# Shaping a nanobody against an Lrp/AsnC ligand binding domain

The target is an Lrp/AsnC ligand binding domain-containing protein from a Paracoccaceae bacterium, and the sequence here may be just one domain of it. The site spans helices, strands and loops, mixing hydrophobic side chains with charged ones and exposed backbone.

Target sequence: MHCVFVQFRCTPGRTYEVATAIYDREIVSELFSTSGEWDLIAKVYVPDGADIGHYLSENLFDVPGISRTLTTMTFKAF

Starting nanobody: QVQLVESGGGLVQAGGSLRLSCAASGSISSLHMMGWYRQAPGKQRDFLAVILRNGRTTYADSVKGRFTISRDNAKNTAYLQMNSLKVEDTAVYYCAANSPANLRDPYWGQGTQVTVSS

A model of the two together, with the target as the first chain:
């Protein structure tokens, strides 16, 4: 499994409901609310060799209330 | 501890079909994702498909439209229906599954050989 981080901007006032829906998709190992430009950050595991953008879109990004996302690729865990 | 056992592999003519099964057993109450991979001789292991507990699926482009992943959550079993098989589908097919507690490191099966003859 390959680890990526996904940051979410949510429609104002909907962050809690978006977080619950994201967590219920059962591909997120950790999920935090954040300050600043983004509302949430998720640690997501993607099957090795899968198209990461396609996988996230089909399984995560259709949650209502997400306005923007940023996916950060990782190379090595320490 | 979880064990995965693949079955349904074998020799098939090009254009034919096979259905693979992956039964999970052990001390696990549920599995989040179950998936299928394959490895041809001299190649890296390729992702084919994954199915989440809620039934959502993702396919590799190379098999989309020909292969269908499904699961039976009550039996902790995943299936791979393979249609319109080609010689290039010849490989060892592996099942993988993750528990909620460890999405990083899947459990792996031993693999089942699929051979497609022309």
């Amino acid at each position: 499994m390959h680890c990526v981080f996904v940051q979410f901007r949510c429609t104002p006032g909907r962050t809690y409901e978006v977080a619950t829906a994201i967590y219920d998709r059962e591909i997120v190992s950790e999920l935090f609310s954040t300050s600043g430009e983004w509302d949430l950050i998720a640690k997501v595991y993607v099957p090795d060799g899968a198209d990461i953008g396609h996988y996230l879109s089909e399984n995560l990004f259709d949650v209502p209330g997400i306005s923007r996302t940023l996916t950060t690729m990782t190379f090595k865990a320490f | 501890q979880v064990q995965l056992v693949e079955s349904g592999g074998g020799l098939v003519q090009a254009g034919g079909s096979l259905r693979l099964s992956c039964a999970a057993s052990g001390s696990i109450s549920s599995l989040h994702m179950m998936g299928w991979y394959r490895q041809a001789p001299g190649k890296q292991r390729d992702f084919l498909a994954v199915i989440l507990r809620n039934g959502r699926t993702t396919y590799a482009d190379s098999v989309k439209g020909r292969f269908t992943i499904s699961r039976d959550n009550a039996k902790n079993t995943a299936y791979l229906q393979m249609n319109s098989l080609k010689v290039e589908d010849t490989a060892v097919y592996y099942c993988a599954a993750n528990s909620p507690a460890n999405l990083r490191d899947p459990y792996w099966g031993q693999g089942t050989q699929v051979t497609v003859s022309s």

Numbering runs sequentially along each chain, not by an antibody scheme. Residues belong to the nanobody unless marked as the target's.

At the start, the CDR1 loop lies against target Met1, Glu26 and Ile27. CDR2 reaches from target Glu26 to the helix carrying target Tyr55, Glu58 and Asn59. CDR3 covers the area around target Tyr45, while framework Phe47 rests on target Pro47, Gly49 and Ala50.

Every verdict on binding comes from a predicted interface, so structures and outcomes alike are computed, not measured. Each design applies script-chosen swaps to the best sequence so far, called the working design, and is compared with it.

## Design 1

Problem: What happens with p.Met33Gly in CDR1 and p.Leu103Ser in CDR3?

Solution: The pair is predicted to weaken binding greatly, so the working design stays. Met33 normally touches target Met1 and Ile27, and Leu103 lies across target Ile27, Val28, Ser29 and Tyr45. The variant cannot be placed reliably, leaving lost hydrophobic surface as a plausible but unconfirmed cause.

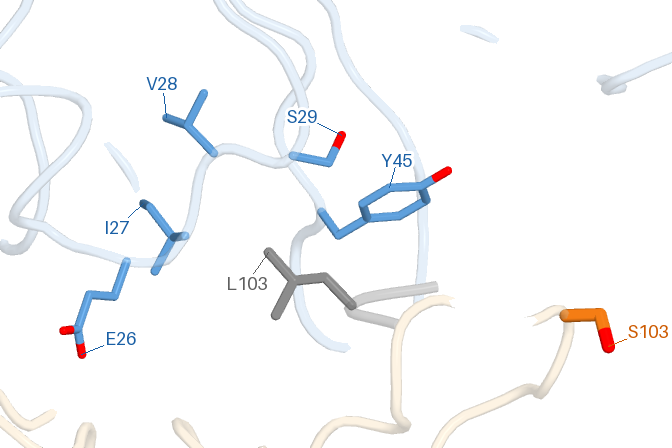
The p.Leu103Ser swap, overlaid on the earlier pose, with the old side chain gray, the new one orange and target Glu26, Ile27, Val28, Ser29 and Tyr45 blue. Only one of the repeated predictions is pictured each time, with dashes for its possible hydrogen bonds; the text follows the consensus of the predictions, so the two can differ.

## Design 2

Problem: How do two lysines, p.Arg56Lys in CDR2 and p.Pro106Lys in CDR3, fare?

Solution: By the model, this design is far less likely to bind, and it is dropped. Arg56 hydrogen-bonds to the backbone of target Glu58 and forms a salt bridge with target Asp62, while Pro106 rests on target Met1. With no dependable structure for the variant, neither lysine can be singled out.

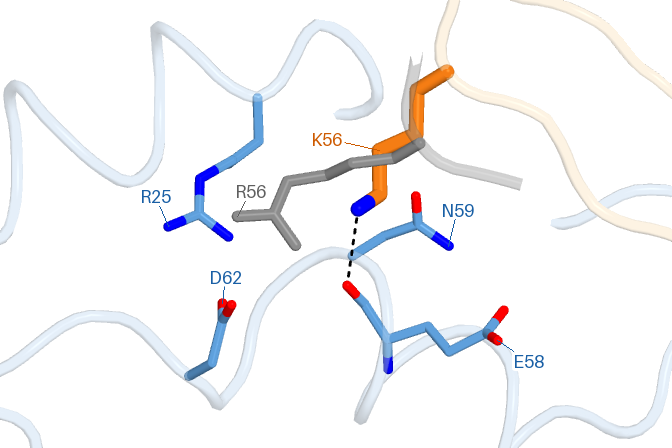
The p.Arg56Lys swap beside target Arg25, Glu58, Asn59 and Asp62.

## Design 3

Problem: What follows from p.Val50Tyr, p.Arg53Tyr and p.Tyr59Phe in CDR2, plus p.Arg104Ser in CDR3?

Solution: Predicted binding weakens sharply, and none is kept. In the working design, Val50 meets target Pro47, Arg53 pairs with target Glu26, and Arg104 leans on target Tyr45. Tyr59 has no consistent partner. The new arrangement is uncertain, though crowding at position 50 or losing Arg53's charge could contribute.

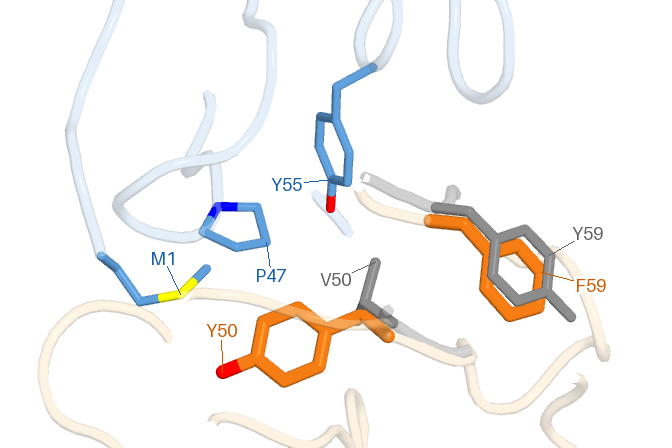
The p.Val50Tyr and p.Tyr59Phe swaps with target Met1, Pro47 and Tyr55.

## Design 4

Problem: How does CDR3 respond to p.Asn98Thr and p.Arg104Gly?

Solution: These swaps are predicted to weaken binding and are left behind. Position 98 loses its faint touch on target Met1. Where Arg104 presses against target Tyr45, glycine only grazes that ring and target Met1. His32 gains a hydrogen bond to the backbone of target Glu26, apparently too little compensation.

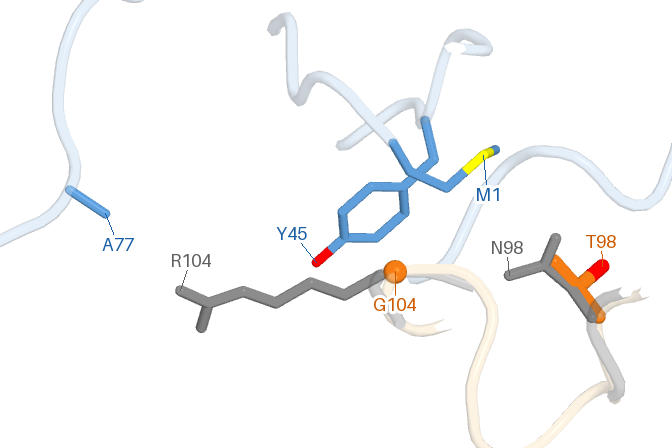
The p.Arg104Gly and p.Asn98Thr swaps near target Met1, Tyr45 and Ala77.

## Design 5

Problem: What do p.His32Gly in CDR1 and p.Leu103Gln in CDR3 do?

Solution: Predicted binding is essentially unchanged, and the working design stands. Glycine gives up His32's contact with target Glu26. Gln103 keeps target Ser29 and Tyr45 but releases target Ile27 and Val28, while Met33 picks up target Pro47. Leucine's full reach seems dispensable here.

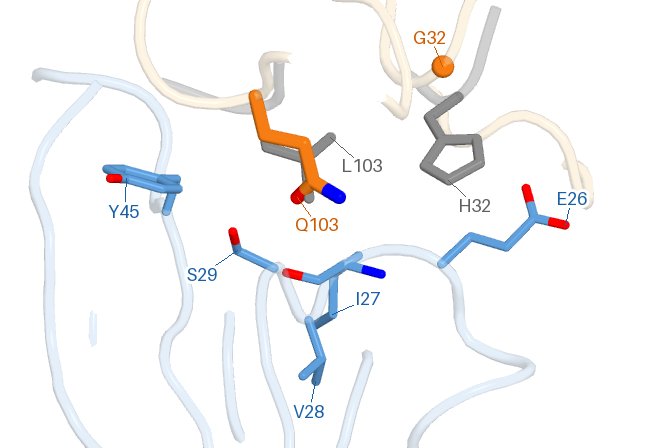
The p.Leu103Gln and p.His32Gly swaps with target Glu26 through Ser29 and Tyr45.

## Design 6

Problem: What comes of changing all three loops with p.Met33Leu, p.Leu52Asn, p.Leu103Pro and p.Pro106Met?

Solution: The combination is predicted to strengthen binding and becomes the working design. Position 33 shifts from target Met1 and Ile27 to target Pro47. Asn52 trades leucine's packing against target Ile27 and Asn59 for a hydrogen bond to the backbone of target Arg25. Pro103 retains only target Tyr45, and Met106 stays on target Met1.

Elsewhere, framework Tyr37 bonds to the backbone of target Asp48, and Asn54 to that of target Asp24. Arg56 exchanges its salt bridge with target Asp62 for a bond to target Asn59, and Thr58 loses its bond to target Glu58. The added backbone bonds may explain the gain, but no swap is tested alone.

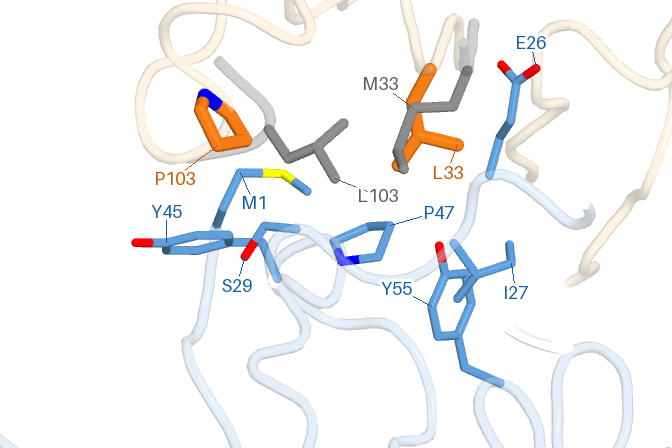
The p.Leu103Pro and p.Met33Leu swaps among target Met1, Ile27, Ser29, Tyr45 and Pro47.

## Design 7

Problem: Where do p.Ala101Ser and the charge reversal p.Arg104Glu take CDR3?

Solution: The model finds binding about as likely as before, and neither swap is adopted. Position 101 has no lasting contact either way. Glu104 lies against target Tyr45 as arginine does, suggesting that this contact needs no positive charge. Arg56 loses its hydrogen bond to target Asn59.

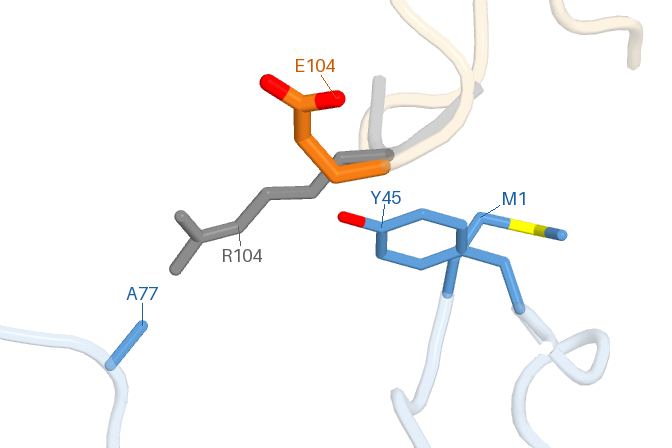
The p.Arg104Glu swap near target Met1, Tyr45 and Ala77.

## Design 8

Problem: What is the effect of two CDR2 isoleucines, p.Val50Ile and p.Thr57Ile?

Solution: This design is less likely to bind, by the model, and is set aside. Ile50 still meets target Pro47, and position 57 remains marginal, brushing target Glu58. However, Leu33 and Phe47 both lose contact with target Pro47. Isoleucine's extra carbon may disturb the fit around that ring.

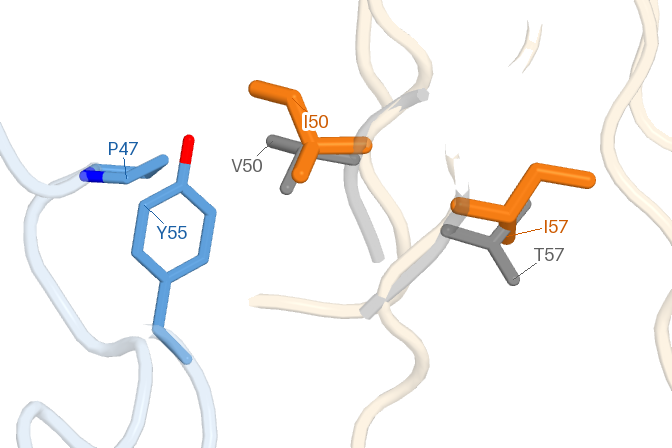
The p.Val50Ile and p.Thr57Ile swaps with target Pro47 and Tyr55.

## Design 9

Problem: What if two arginines are replaced, through p.Arg53Tyr and p.Arg104Leu?

Solution: Much weaker binding is predicted, so both arginines stay. Tyr53 merely skims target Glu26, where arginine forms a salt bridge, and Arg56 loses its bond to target Asn59. Leu104 keeps target Tyr45 and adds packing and a backbone-to-backbone hydrogen bond with target Met1. That makes the missing salt bridge the likelier cause.

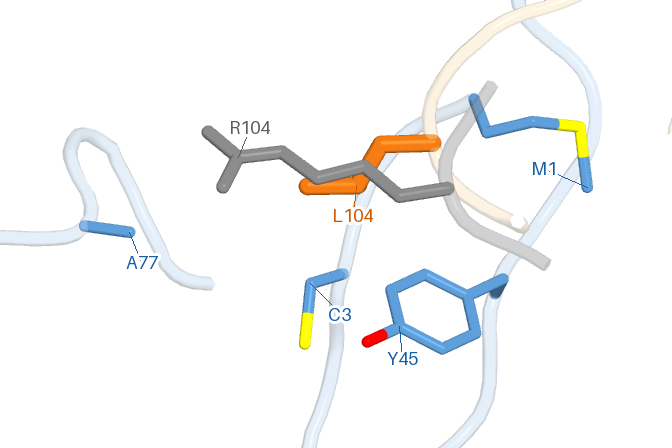
The p.Arg104Leu swap beside target Met1, Cys3, Tyr45 and Ala77.

## Design 10

Problem: How does CDR2 take p.Asn52Met and p.Asn54Val?

Solution: The swaps are predicted to weaken binding and are discarded. Asn52 and Asn54 bond to the target backbone at Arg25 and Asp24, respectively. Met52 instead touches target Tyr55, and Val54 sits against target Arg25 and Glu26. Arg56's bond to target Asn59 also becomes simple packing. Nonpolar contact seems a poor substitute for amides that pair with exposed backbone.

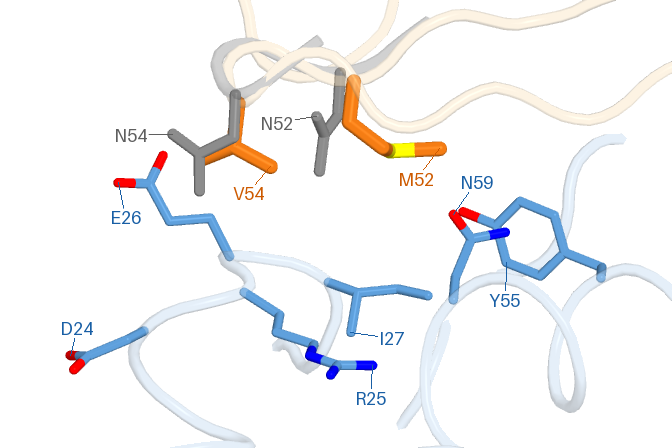
The p.Asn54Val and p.Asn52Met swaps with target Asp24 through Ile27, Tyr55 and Asn59.

## Design 11

Problem: What results from p.Leu33Ala together with p.Arg56Lys?

Solution: Binding becomes far less likely in the model, and the working design holds. Alanine falls short of leucine's partner, target Pro47. Lys56 forms a salt bridge with target Asp62 but loses arginine's bonds to target Glu58 and Asn59, and remains near the like charge of target Arg25. Asn52 turns toward target Ile27 and Asn59, and both it and Asn54 lose their backbone bonds, suggesting wider disruption of CDR2.

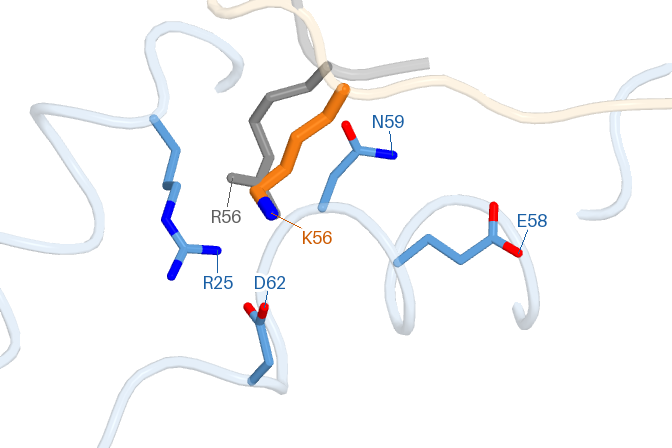
The p.Arg56Lys swap among target Arg25, Glu58, Asn59 and Asp62.

## Design 12

Problem: How do p.Leu33Pro and p.Arg104Ser play out?

Solution: A large loss of binding is predicted, and neither carries forward. The swaps replace the side chains lying on target Pro47 and Tyr45, respectively. Proline might also distort CDR1, but the model gives no trustworthy placement to check this against.

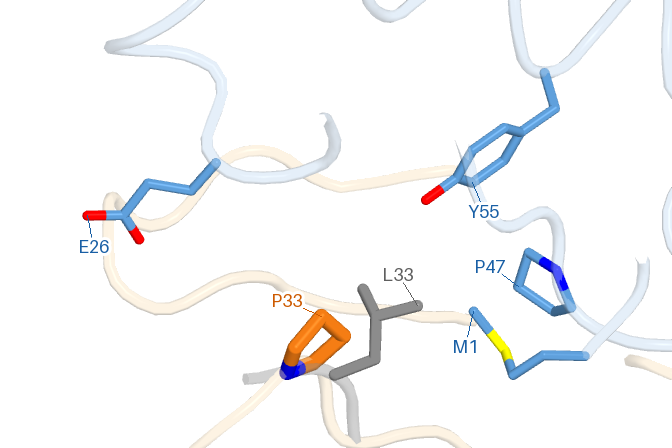
The p.Leu33Pro swap with target Met1, Glu26, Pro47 and Tyr55.

## Design 13

Problem: What is the net effect of p.His32Phe, p.Val50Gly, p.Thr58Leu and p.Arg104Ala?

Solution: Together they are predicted to weaken binding severely, so all are dropped. Phe32 sits more fully on target Glu26 and Ile27 than histidine does, and Ala104 still reaches target Tyr45. But Gly50 abandons target Pro47, and Leu58, though touching target His54 and Tyr55, cannot make threonine's hydrogen bond to target Asn59. These losses plausibly outweigh the gains, which include Arg56's restored salt bridge with target Asp62.

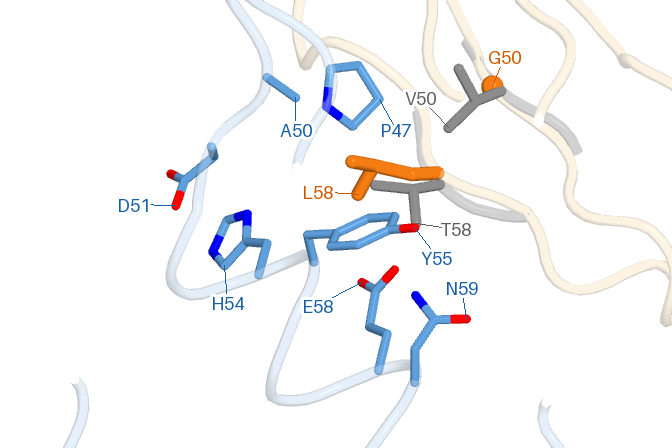
The p.Thr58Leu and p.Val50Gly swaps near target Pro47, His54, Tyr55 and Asn59.

## Design 14

Problem: What happens when p.His32Asn accompanies p.Arg104Glu?

Solution: By the model, the result is more likely to bind, and it takes over as the working design. Asn32 replaces histidine's glancing contact with a hydrogen bond to the backbone of target Glu26, a residue Asn54 now bonds to as well. Glu104 keeps target Tyr45 and adds a backbone-to-backbone bond with target Met1. Since p.Arg104Glu brings no gain in design 7, Asn32 or the combination probably matters.

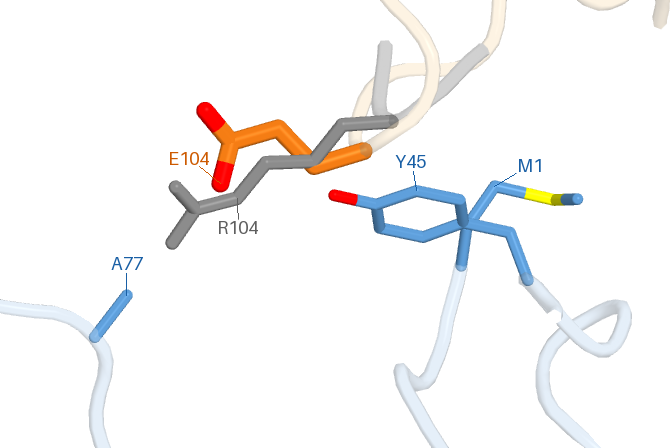
The p.Arg104Glu swap with target Met1, Tyr45 and Ala77.

## Design 15

Problem: How does the interface handle p.Asn54Pro, p.Arg56Asn, p.Asn98Ser and p.Glu104Pro?

Solution: Modelled binding weakens steeply, and the swaps are rejected. Pro54 touches target Arg25 but forfeits bonds to target Asp24 and Glu26. The shorter Asn56 hardly reaches target Arg25, Glu58 or Asn59, and Ser98 loosens contact with target Met1. Pro104, which has no backbone NH, rests on target Met1 and Tyr45 without the backbone bond. New packing by Val50, Asn52 and Arg53 apparently cannot replace the lost hydrogen bonds.

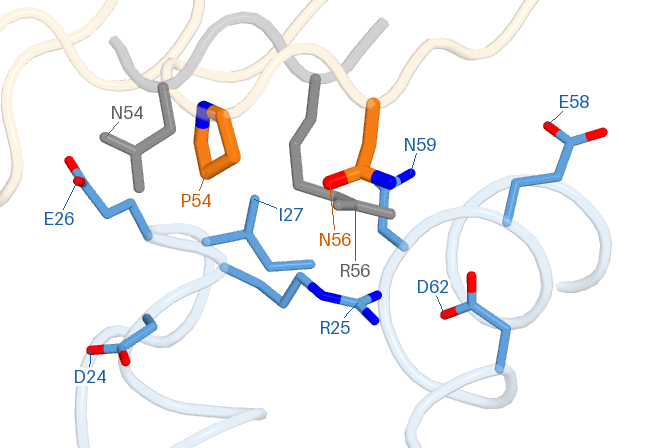
The p.Arg56Asn and p.Asn54Pro swaps beside target Asp24 through Ile27, Glu58 and Asn59.

## Design 16

Problem: What do p.Asn54Gly and the reversion p.Pro103Leu bring?

Solution: They are predicted to weaken binding and are not retained. Leu103 regains target Ile27, Val28 and Ser29, but Gly54 loses target Asp24 and Glu26. Asn52's bond to the backbone of target Arg25 disappears, as does framework Lys64's salt bridge with target Glu58. Although Arg56 and Thr58 recover earlier polar contacts, the network around Asn54 seems worth more.

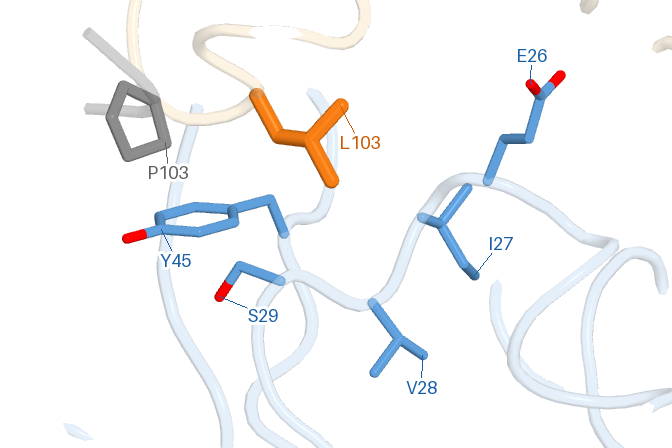
The p.Pro103Leu swap with target Glu26 through Ser29 and Tyr45.

## Design 17

Problem: What is the verdict on p.Arg56Trp and p.Pro103Asn?

Solution: The model makes this design much less likely to bind, so it goes no further. Trp56 covers target Arg25, Ile27 and Asn59, removing a like-charge pairing but also arginine's hydrogen bonds to target Glu58 and Asn59. Asn103 meets target Tyr45, as proline does. These contacts do not readily explain so large a drop.

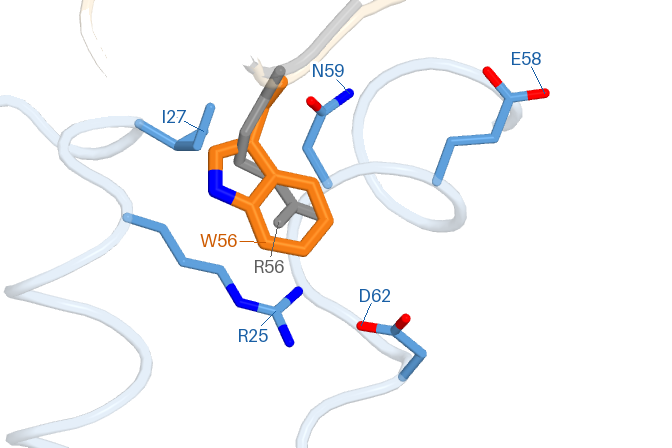
The p.Arg56Trp swap near target Arg25, Ile27, Glu58 and Asn59.

## Design 18

Problem: What comes of the neighboring CDR2 swaps p.Arg56Tyr and p.Thr57His?

Solution: The pair is predicted to strengthen binding, and both join the working design. Tyr56 gives up arginine's hydrogen bonds but lies on target Arg25, Ile27 and Asn59 without charge repulsion. Position 57, previously marginal, now bonds through its own backbone to target Asn59, and Thr58 regains its bond to target Glu58. Tryptophan touches the same residues in design 17, so aromatic packing alone is no explanation. Ring size or the accompanying swaps may make the difference.

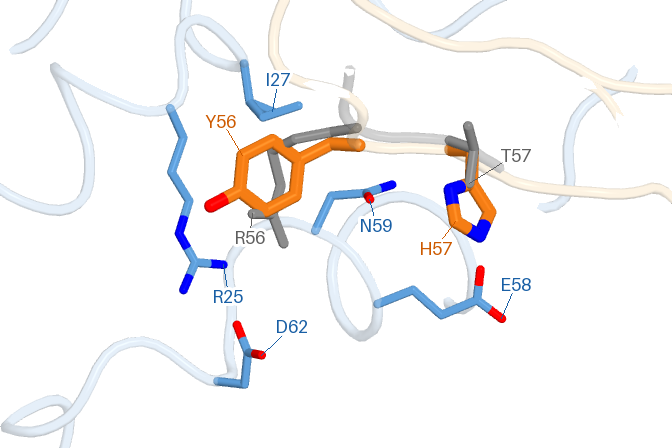
The p.Arg56Tyr and p.Thr57His swaps near target Arg25, Ile27, Glu58 and Asn59.

## What this target wants

Design 18 is the best overall and is predicted to bind far better than the start. It carries p.His32Asn, p.Met33Leu, p.Leu52Asn, p.Arg56Tyr, p.Thr57His, p.Leu103Pro, p.Arg104Glu and p.Pro106Met.

Final sequence: QVQLVESGGGLVQAGGSLRLSCAASGSISSLNLMGWYRQAPGKQRDFLAVINRNGYHTYADSVKGRFTISRDNAKNTAYLQMNSLKVEDTAVYYCAANSPANPEDMYWGQGTQVTVSS

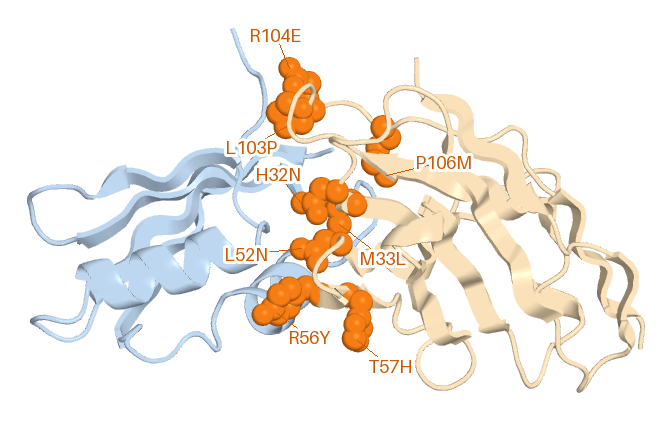
The whole final complex, with the target pale blue, the nanobody pale orange and side chains that differ from the start as orange spheres.

Because swaps always arrive in groups, preferences at single positions are inferences. The predictions favor small polar amides facing the backbone of target Asp24 through Glu26, supplied by Asn32, Asn52 and Asn54, with positive Arg53 pairing with target Glu26. Beside them, they favor neutral Tyr56 over target Arg25 and Ile27, together with His57. Thr58 adds hydrogen bonds to target Glu58 and Asn59, and Lys64 a salt bridge to target Glu58.

Around target Pro47, the model prefers the moderate hydrophobic bulk of Leu33 and Val50, with framework Tyr37 and Phe47 holding the adjoining target loop. In CDR3, Pro103 and Glu104 cover target Tyr45, while Asn98, Met106 and the backbone of Glu104 engage target Met1. Position 104 appears to accept either charge.

The predictions argue against shrinking position 33, changing the size of Val50, removing Arg53's charge, or trading CDR2's hydrogen bonds at 52, 54 and 58 for nonpolar contact. Designs with lysine, asparagine or tryptophan at 56 also fare poorly. Overall, the model favors a close hydrophobic fit bordered by hydrogen bonds to the target's backbone.